User: A histidine sits just past the end of a helix rich in acidic residues, on the nitrate reductase delta subunit from Carboxydocella. I have a 65-residue minibinder modelled against that site.

Target: MNSEIWFELADALKEPEDWNYRDDYLEAFVHPKTRIIPVESLFRPWSEGEKTELPFARQKGYLLSDRALHMRELLNQYGLEIPPEMQETPDHLIIELEFLGFLLANGKGEEAKAFVGEHLDWVPELVENARGKLPADNRYLKVLQEIEAKIKEYFA

Starting binder: GEYPTEEEYERYEPYLREFARRLIENGADDADEKLRAFMAEKGFDPVHFQFAKVSVRIYMREELQ

Here is the predicted structure of the unmutated complex.
């Protein structure tokens, strides 16, 4: 299975270097009015059977749910490091896509399938959230829609 | 930094909404140059220009709905 596409999709979510091309990034991930936060924990219960209310507007969504703790454990099992700026969000979509790419690149196809079902099942909800906040022509909305489509294509 | 702090954003927001209304009313010719001048007049950090542009675009869209 092609691993390269998952690294390419993860890279497409990153902040571009050229400021002239950062307008859509600012709208998608930075601006308080419109930003979405592509972190799995925000779309899932913090813990099974437990309710936690956190003000997303004040904290920018750094929640360490059971999903995030499991992502940290998986990365550690494979000897993979989390970027310093993302230590509190091991379940960020970029990290999860890179991990999927890593599993596929190392012949871990069965593990990749299990990982998608357990840790990428929230992507449709993220896309729905993004469709409610971003204009249809935002490049990052299109990237998120492509990620959803590729997950369905390769793992449905 | 390259993006305003929460306090800076709170100060900027009403001005950027006003600028968006001016563009709707008067047209968007020379919008970038006018925005830079407006930011200088209101004491905005010029490094926040791209954030301001995106804000104005968002607020114009909101006003037209």
């Amino acid at each position: 299975m092609n691993s390269e596409i998952w690294f390419e999709l993860a890279d497409a979510l990153k902040e571009p270097e050229d400021w002239n091309y950062r307008d859509d990034y600012l709208e998608a991930f930075v601006h308080p009015k419109t930003r979405i936060i592509p972190v799995e924990s925000l779309f899932r219960p913090w813990s099974e059977g437990e309710k936690t209310e956190l003000p997303f507007a004040r904290q920018k969504g750094y929640l360490l749910s059971d999903r995030a703790l499991h992502m940290r454990e998986l990365l550690n099992q494979y000897g993979l490091e989390i970027p310093p700026e993302m230590q509190e969000t091991p379940d960020h979509l970029i990290i999860e896509l890179e991990f999927l790419g890593f599993l596929l690149a190392n012949g871990k196809g069965e593990e990749a399938k299990a990982f998608v079902g357990e840790h990428l099942d929230w992507v449709p909800e993220l896309v729905e959230n993004a469709r409610g906040k971003l204009p249809a022509d935002n490049r990052y909305l299109k990237v998120l829609q492509e990620i959803e489509a590729k997950i369905k294509e390769y793992f449905a | 930094g390259e993006y305003p702090t929460e306090e800076e954003y709170e100060r900027y927001e009403p001005y950027l909404r006003e600028f968006a209304r001016r563009l709707i009313e008067n047209g968007a010719d020379d919008a970038d140059e006018k925005l830079r001048a407006f930011m200088a007049e209101k004491g905005f950090d010029p490094v926040h220009f791209q954030f301001a542009k995106v804000s104005v675009r968002i607020y114009m869209r909101e006003e037209l709905q």

How do they meet?

Reply: The structures and every shift in binding discussed here come from prediction, with nothing measured in a lab. The binder's third helix lies along the target's Asp23, Leu26 and Glu27 and reaches that histidine, His31, and nearby Lys33. Its opening loop and first helix add contacts alongside.

User: What do Glu2Lys, Phe51Thr and Arg61Asn do to the binder?

Reply: Predicted binding is much weaker. In the opening loop, Lys2 pairs with the target's Glu15 and touches Trp19, but faces Arg22 with a like charge where Glu2 had a salt bridge. On helix 3, Thr51 loses phenylalanine's packing against His31 and Pro32, and Asn61 gives up Glu27 and Pro135. Any of these could contribute. The starting design remains the current lead.

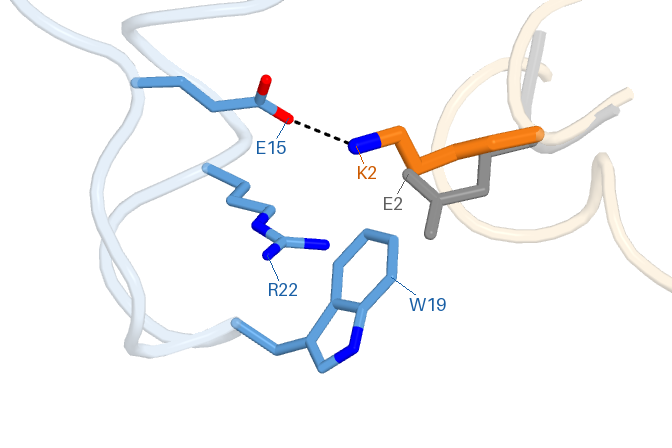
Glu2Lys near Glu15, Trp19 and Arg22, with the old side chain gray, the new one orange and target residues blue. Throughout, dashed lines are the polar contacts of just the one model drawn; the text follows the consensus of the predictions, so the two can differ.

User: And Lys53Arg, on helix 3?

Reply: The modelled interaction gets stronger. Lys53 has no lasting contact, whereas Arg53 forms a salt bridge with the target's Asp23. Its longer side chain and broad charged tip probably reach the carboxylate more readily. This becomes the current lead.

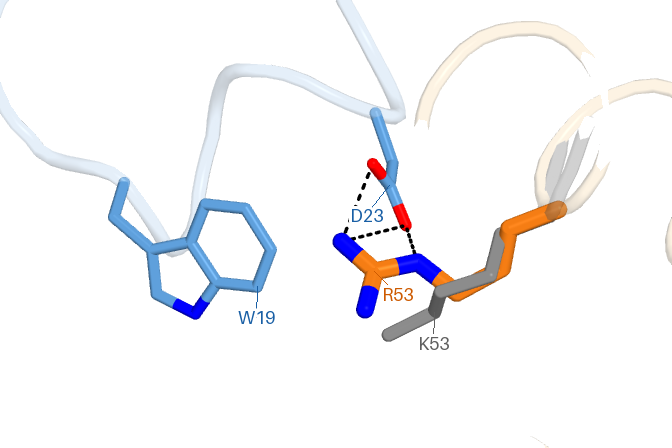
Lys53Arg with the target's Trp19 and Asp23.

User: How about Tyr3Trp, Arg61Met and Glu62Gln?

Reply: Predicted binding is far weaker, and the binder has no reliable placement. In the lead, Tyr3 rests on the target's Leu26 and Val30, while Arg61 and Glu62 pair with Glu27 and Lys33. Neutralizing that end of helix 3 is a plausible cause, though the larger ring may also matter.

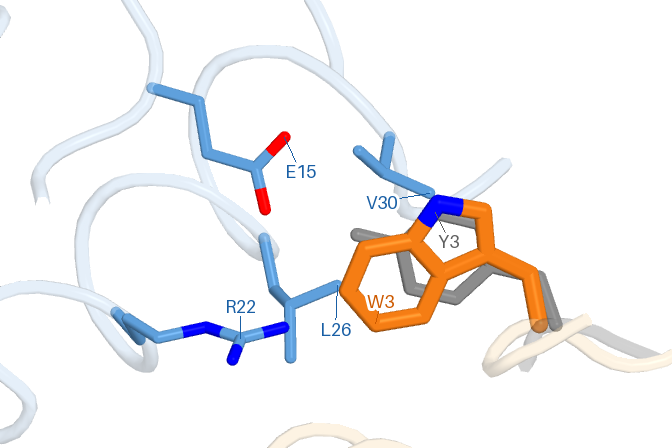
Tyr3Trp near the target's Leu26 and Val30.

User: Suppose Tyr3Trp comes with Tyr9Phe, on helix 1.

Reply: The modelled interaction gets weaker. Trp3 still covers the target's Leu26 and Val30, and Phe9 keeps His31 and Pro32, so local packing offers no explanation. Farther away, binder Glu62 loses its salt bridge to Lys33, perhaps through a small shift in pose.

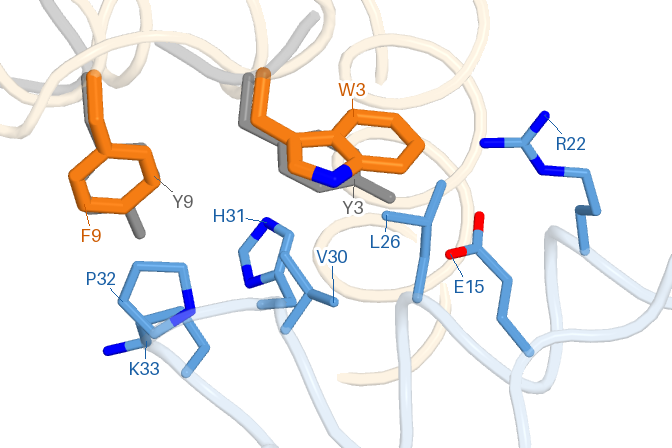
Tyr3Trp and Tyr9Phe around the target's Leu26, Val30, His31 and Pro32.

User: What of Gln50Met, Arg53Met and Ile58Thr, all on helix 3?

Reply: Together they make predicted binding much weaker. Met50 lies against the target's Trp19, Arg22, Asp23 and Leu26, but cannot replace glutamine's hydrogen bond to Asp23. Met53 loses the salt bridge there, and Thr58 only grazes a patch around Glu27 and Thr34 that isoleucine fills. New contacts elsewhere, including binder Arg57 pairing with Asp23, apparently cannot compensate.

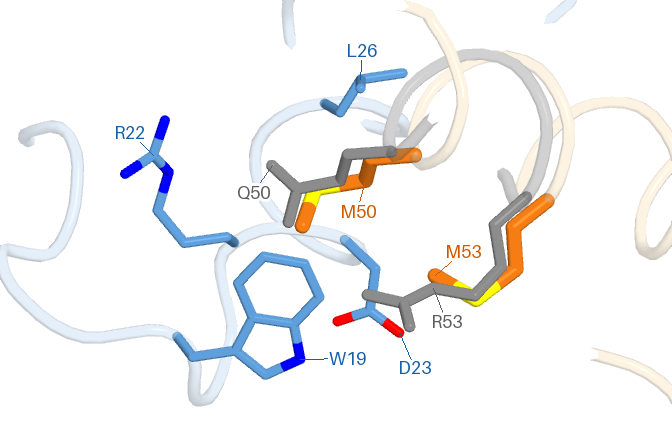
Gln50Met and Arg53Met beside the target's Trp19, Arg22, Asp23 and Leu26.

User: And Phe51Leu with Arg53Lys?

Reply: The modelled interaction gets much weaker. Leu51 keeps the target's His31 but trades Pro32 for Leu26, and Lys53 hardly reaches Asp23. The reversal at 53 probably accounts for some of the loss, and a flat ring may suit His31 and Pro32 better than a branched chain.

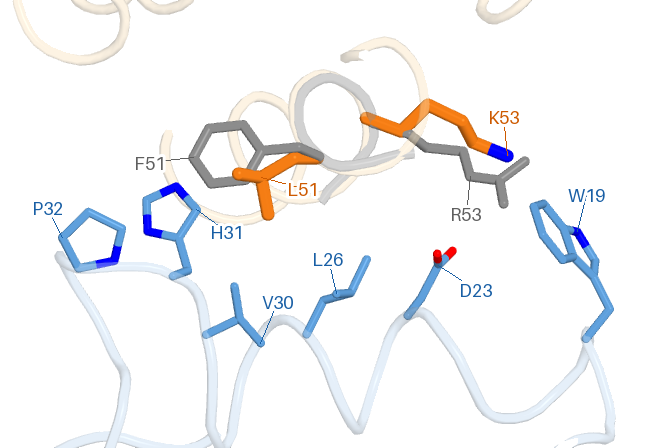
Phe51Leu and Arg53Lys near the target's Asp23, Leu26, His31 and Pro32.

User: What happens with Tyr3Ile, Tyr15Ile and Tyr59Gly?

Reply: Predicted binding is stronger, and all three carry into the current lead. Ile3 keeps the target's Val30 but leaves Leu26. Position 15, on helix 1, has no regular contact either way, and Gly59, on helix 3, drops a faint touch on His31. Meanwhile, binder Glu13 gains a salt bridge to Lys33 and Val54 gains His31. Shedding bulk may let the helices settle differently, but no single change can be credited.

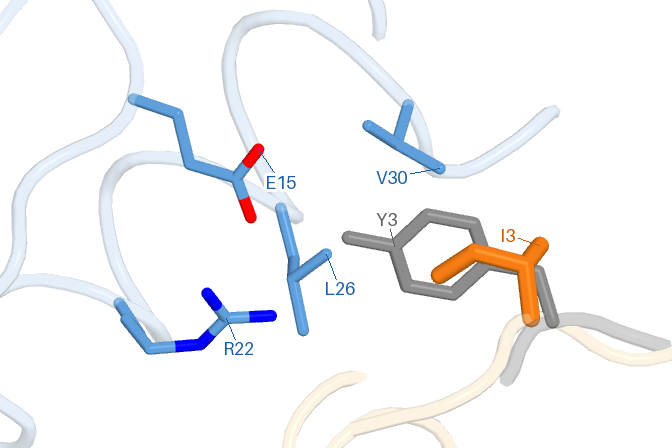
Tyr3Ile beside the target's Leu26 and Val30.

User: How do Gln50Trp, Phe51Asn and Arg61Trp fare?

Reply: Predicted binding is far weaker, with no dependable pose. Trp50 may crowd the space by the target's Asp23, Asn51 lacks the ring that covers His31 and Pro32, and Trp61 has no charge for Glu27. Their effects cannot be separated.

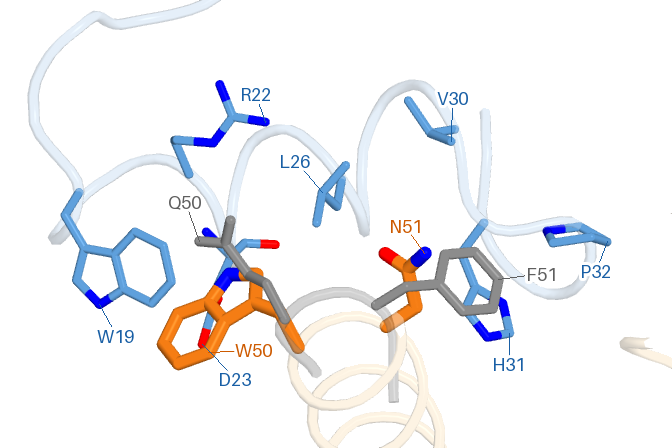
Gln50Trp and Phe51Asn overlaid on the lead's pose, near the target's Trp19, Asp23 and His31.

User: What about Gln50Phe, Phe51Tyr and Arg57Gln?

Reply: The modelled interaction gets far weaker, and the binder's position is uncertain. In the lead, Arg57 on helix 3 forms salt bridges with the target's Asp24 and Glu27 and a hydrogen bond to the Asp23 backbone. Neutral glutamine cannot supply that charge. Phe50 also removes a hydrogen bond donor, so Tyr51's added hydroxyl cannot be judged alone.

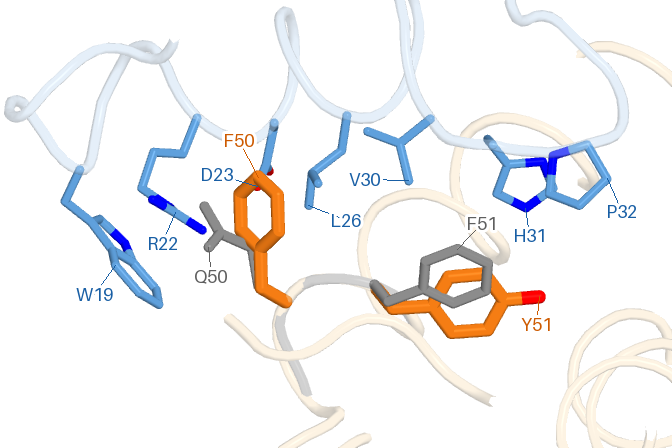
Gln50Phe and Phe51Tyr overlaid on the lead's pose, near the target's Asp23, His31 and Pro32.

User: And Val54Arg by itself?

Reply: It leaves predicted binding much weaker, without a trustworthy pose. Val54 sits mid-interface on helix 3, enclosed by the target's Asp23, Leu26, Glu27 and His31. Despite the acids nearby, arginine is probably too large for the space.

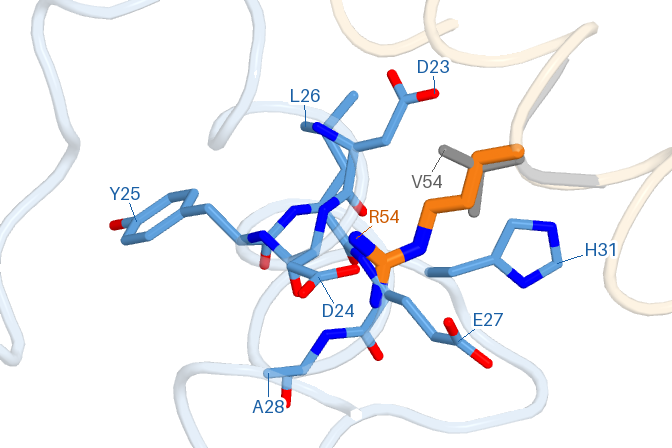
Val54Arg overlaid on the lead's pose, among the target's Asp23, Leu26, Glu27 and His31.

User: What comes of Gly1Asn and Gln50Arg?

Reply: The modelled interaction gets stronger, making this the current lead. Arg50 keeps glutamine's packing on the target's Trp19, Arg22 and Leu26, and turns the hydrogen bond with Asp23 into a salt bridge. Binder Arg57 loses its backbone hydrogen bond, and Asn1, at the chain's tip, loses glycine's slight touch on Arg22. The new charge pair is the likelier cause, though neither change appears alone.

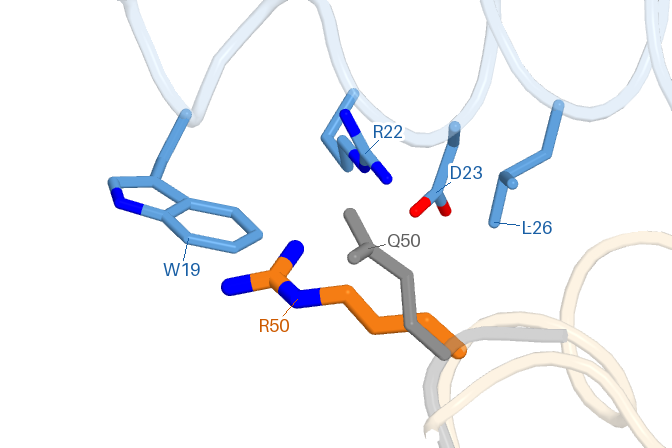
Gln50Arg with the target's Trp19, Arg22, Asp23 and Leu26.

User: How about Asn1Gly, Ile3Tyr and Ile15Phe?

Reply: Predicted binding is much weaker. Tyr3 reaches the target's Leu26 as well as Val30, and binder Phe51 also picks up Leu26, while positions 1 and 15 stay out of contact. The contacts do not explain the drop.

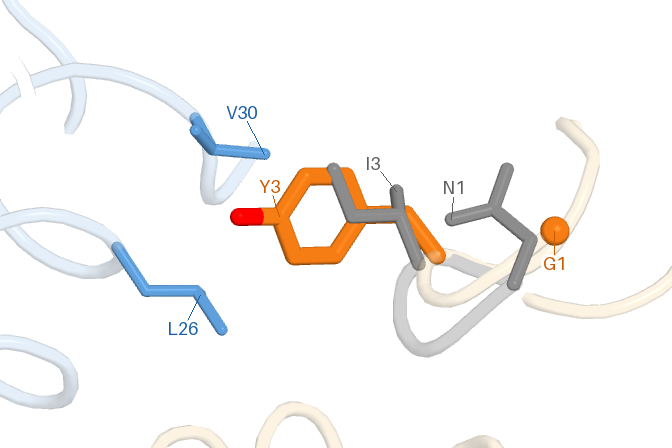
Ile3Tyr and Asn1Gly, with the target's Leu26 and Val30.

User: And Asn1Gly with Arg50Glu?

Reply: Here the modelled interaction gets weaker. Glu50 finds a salt bridge with the target's Arg22, but gives up Asp23 and the packing on Trp19 and Leu26. That looks like a poor exchange, even with binder Arg57 regaining its backbone hydrogen bond. Position 1 still has no steady partner.

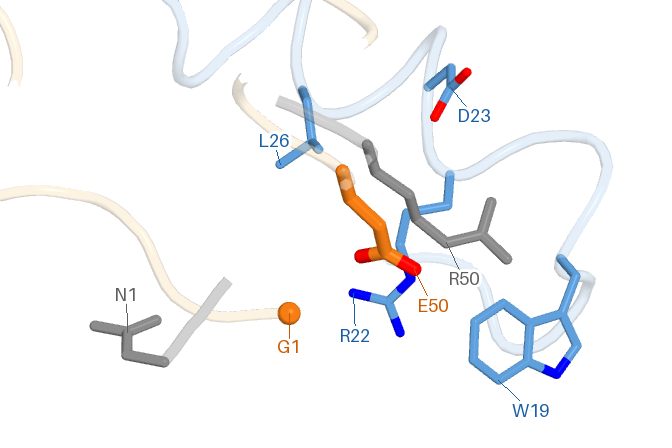
Arg50Glu and Asn1Gly, with the target's Trp19, Arg22, Asp23 and Leu26.

User: What do Glu2Ile, Ser55Gln and Arg57Tyr do?

Reply: Predicted binding is far weaker, and no convincing pose emerges. Ile2 cannot pair with the target's Arg22, and Tyr57 cannot make salt bridges with Asp24 and Glu27. On helix 3, little Ser55 hydrogen-bonds to His31, where glutamine may be too long. The loss could come from any of them.

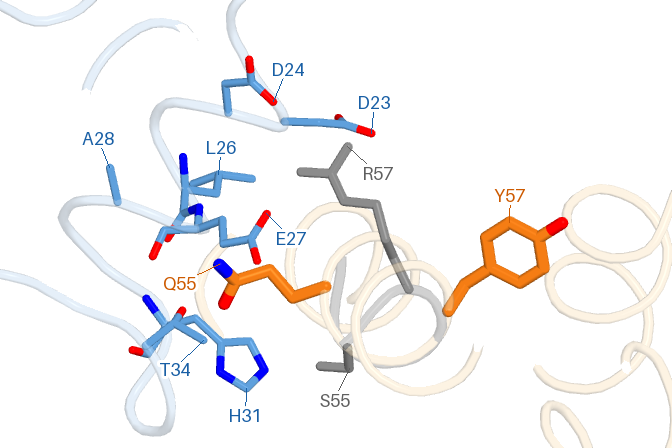
Arg57Tyr and Ser55Gln overlaid on the lead's pose, near the target's Asp24, Glu27 and His31.

User: What about Phe51Met, Arg53Pro and Glu62Asp?

Reply: The modelled interaction gets much weaker, leaving the placement unresolved. Pro53 removes a salt bridge to the target's Asp23 and probably distorts helix 3. Met51 takes away the ring against His31 and Pro32, and Asp62 shortens the side chain that meets Lys33.

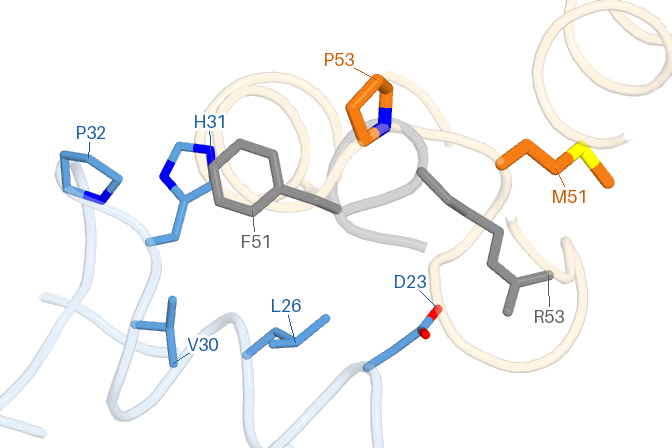
Phe51Met and Arg53Pro overlaid on the lead's pose, near the target's Asp23, His31 and Pro32.

User: And Ile3Asn, Glu13Trp and Arg17Asn?

Reply: This design's predicted binding is much weaker. Asn3 still touches the target's Val30, though a polar group suits it less. On helix 1, Asn17 removes a like charge near Lys33, but Trp13 merely leans on that lysine where glutamate had a salt bridge. Binder Ile58 also loses Glu27. Any relief from repulsion seems outweighed.

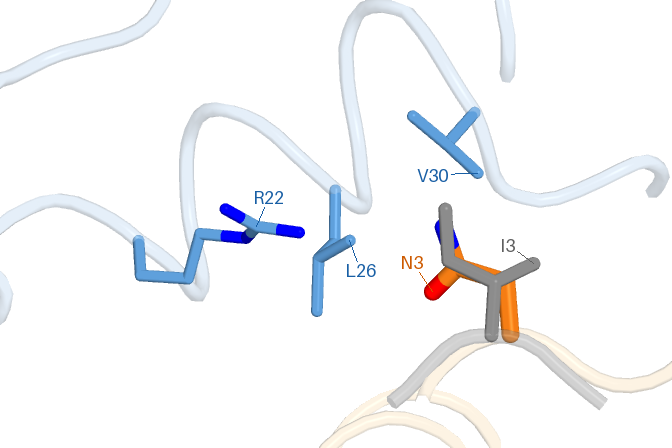
Ile3Asn near the target's Arg22, Leu26 and Val30.

User: What if Arg50Glu is combined with Arg53Lys?

Reply: The modelled interaction gets far weaker. Lys53 does hold a salt bridge to the target's Asp23 here, but Glu50 puts a negative charge beside that aspartate and loses arginine's packing. Binder Glu13 and Ile58 lose Lys33 and Glu27 respectively, and Glu2 nears the like-charged Glu15, suggesting a wider shift.

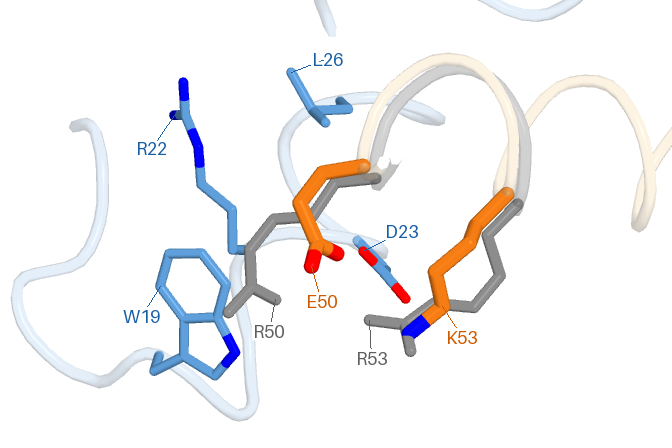
Arg50Glu and Arg53Lys around the target's Trp19, Arg22, Asp23 and Leu26.

User: How does Glu62Asp fare alone?

Reply: Predicted binding is much weaker, with no reliable pose. Glu62 pairs with the target's Lys33. Aspartate has the same charge but is one carbon shorter, so reach probably matters, although its poorer fit to a helix could contribute.

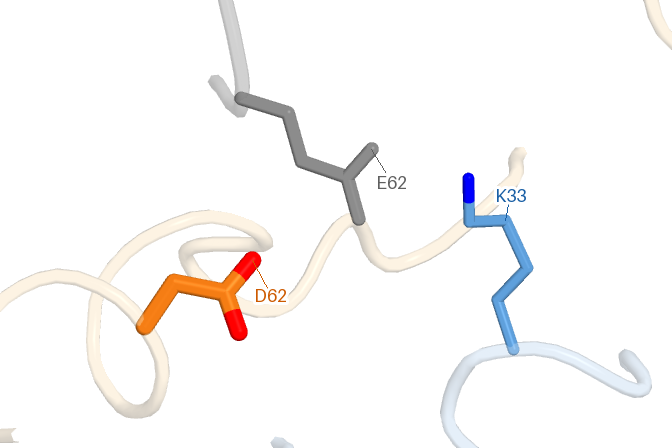
Glu62Asp overlaid on the lead's pose, beside the target's Lys33.

User: And Glu2Lys with Tyr9Gln?

Reply: The modelled interaction gets far weaker, and the binder finds no clear position. Lys2 reverses the charge that pairs with the target's Arg22, while Gln9 removes a ring resting on His31 and Pro32. Either could be responsible.

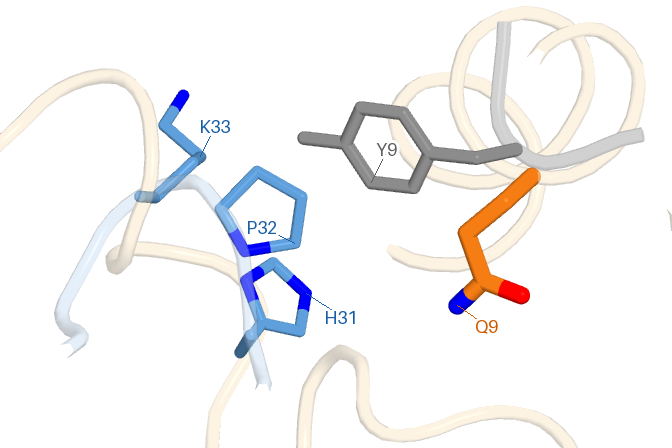
Tyr9Gln overlaid on the lead's pose, near the target's His31, Pro32 and Lys33.

User: Which design comes out best, and what does this target want?

Reply: The best carries Gly1Asn, Tyr3Ile, Tyr15Ile, Gln50Arg, Lys53Arg and Tyr59Gly. Its predicted binding is much stronger than at the start, and its interface is modelled with confidence.

Final binder: NEIPTEEEYERYEPILREFARRLIENGADDADEKLRAFMAEKGFDPVHFRFARVSVRIGMREELQ

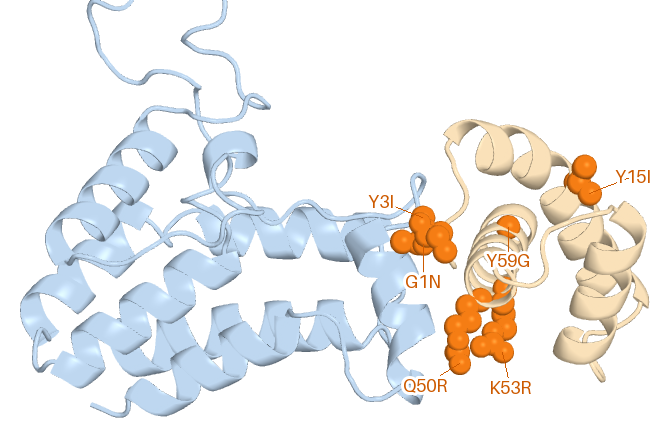
The whole final complex, target pale blue and binder pale orange, with side chains that differ from the start as orange spheres.

The predictions favor arginines along binder helix 3: at 50 and 53 for the target's Asp23, at 57 for Asp24 and Glu27, and at 61 for Glu27. Between them they favor compact Val54 and hydrophobic Ile58. The target's His31 and Pro32 appear to suit the rings of binder Tyr9 and Phe51, with Ser55 supplying a hydrogen bond to the histidine. At the edges, Ile3 covers the target's Val30, Glu2 meets Arg22, and Glu13 and Glu62 meet Lys33.

Single changes give the clearest guidance: arginine over lysine at 53, valine over arginine at 54, and glutamate over aspartate at 62. The other preferences rest on contacts and combined changes. On that evidence, the predictions disfavor an acid at 50, bulk in the middle of the interface, loss of the rings at 9 and 51, and neutralizing, reversing or shortening the side chains that form salt bridges.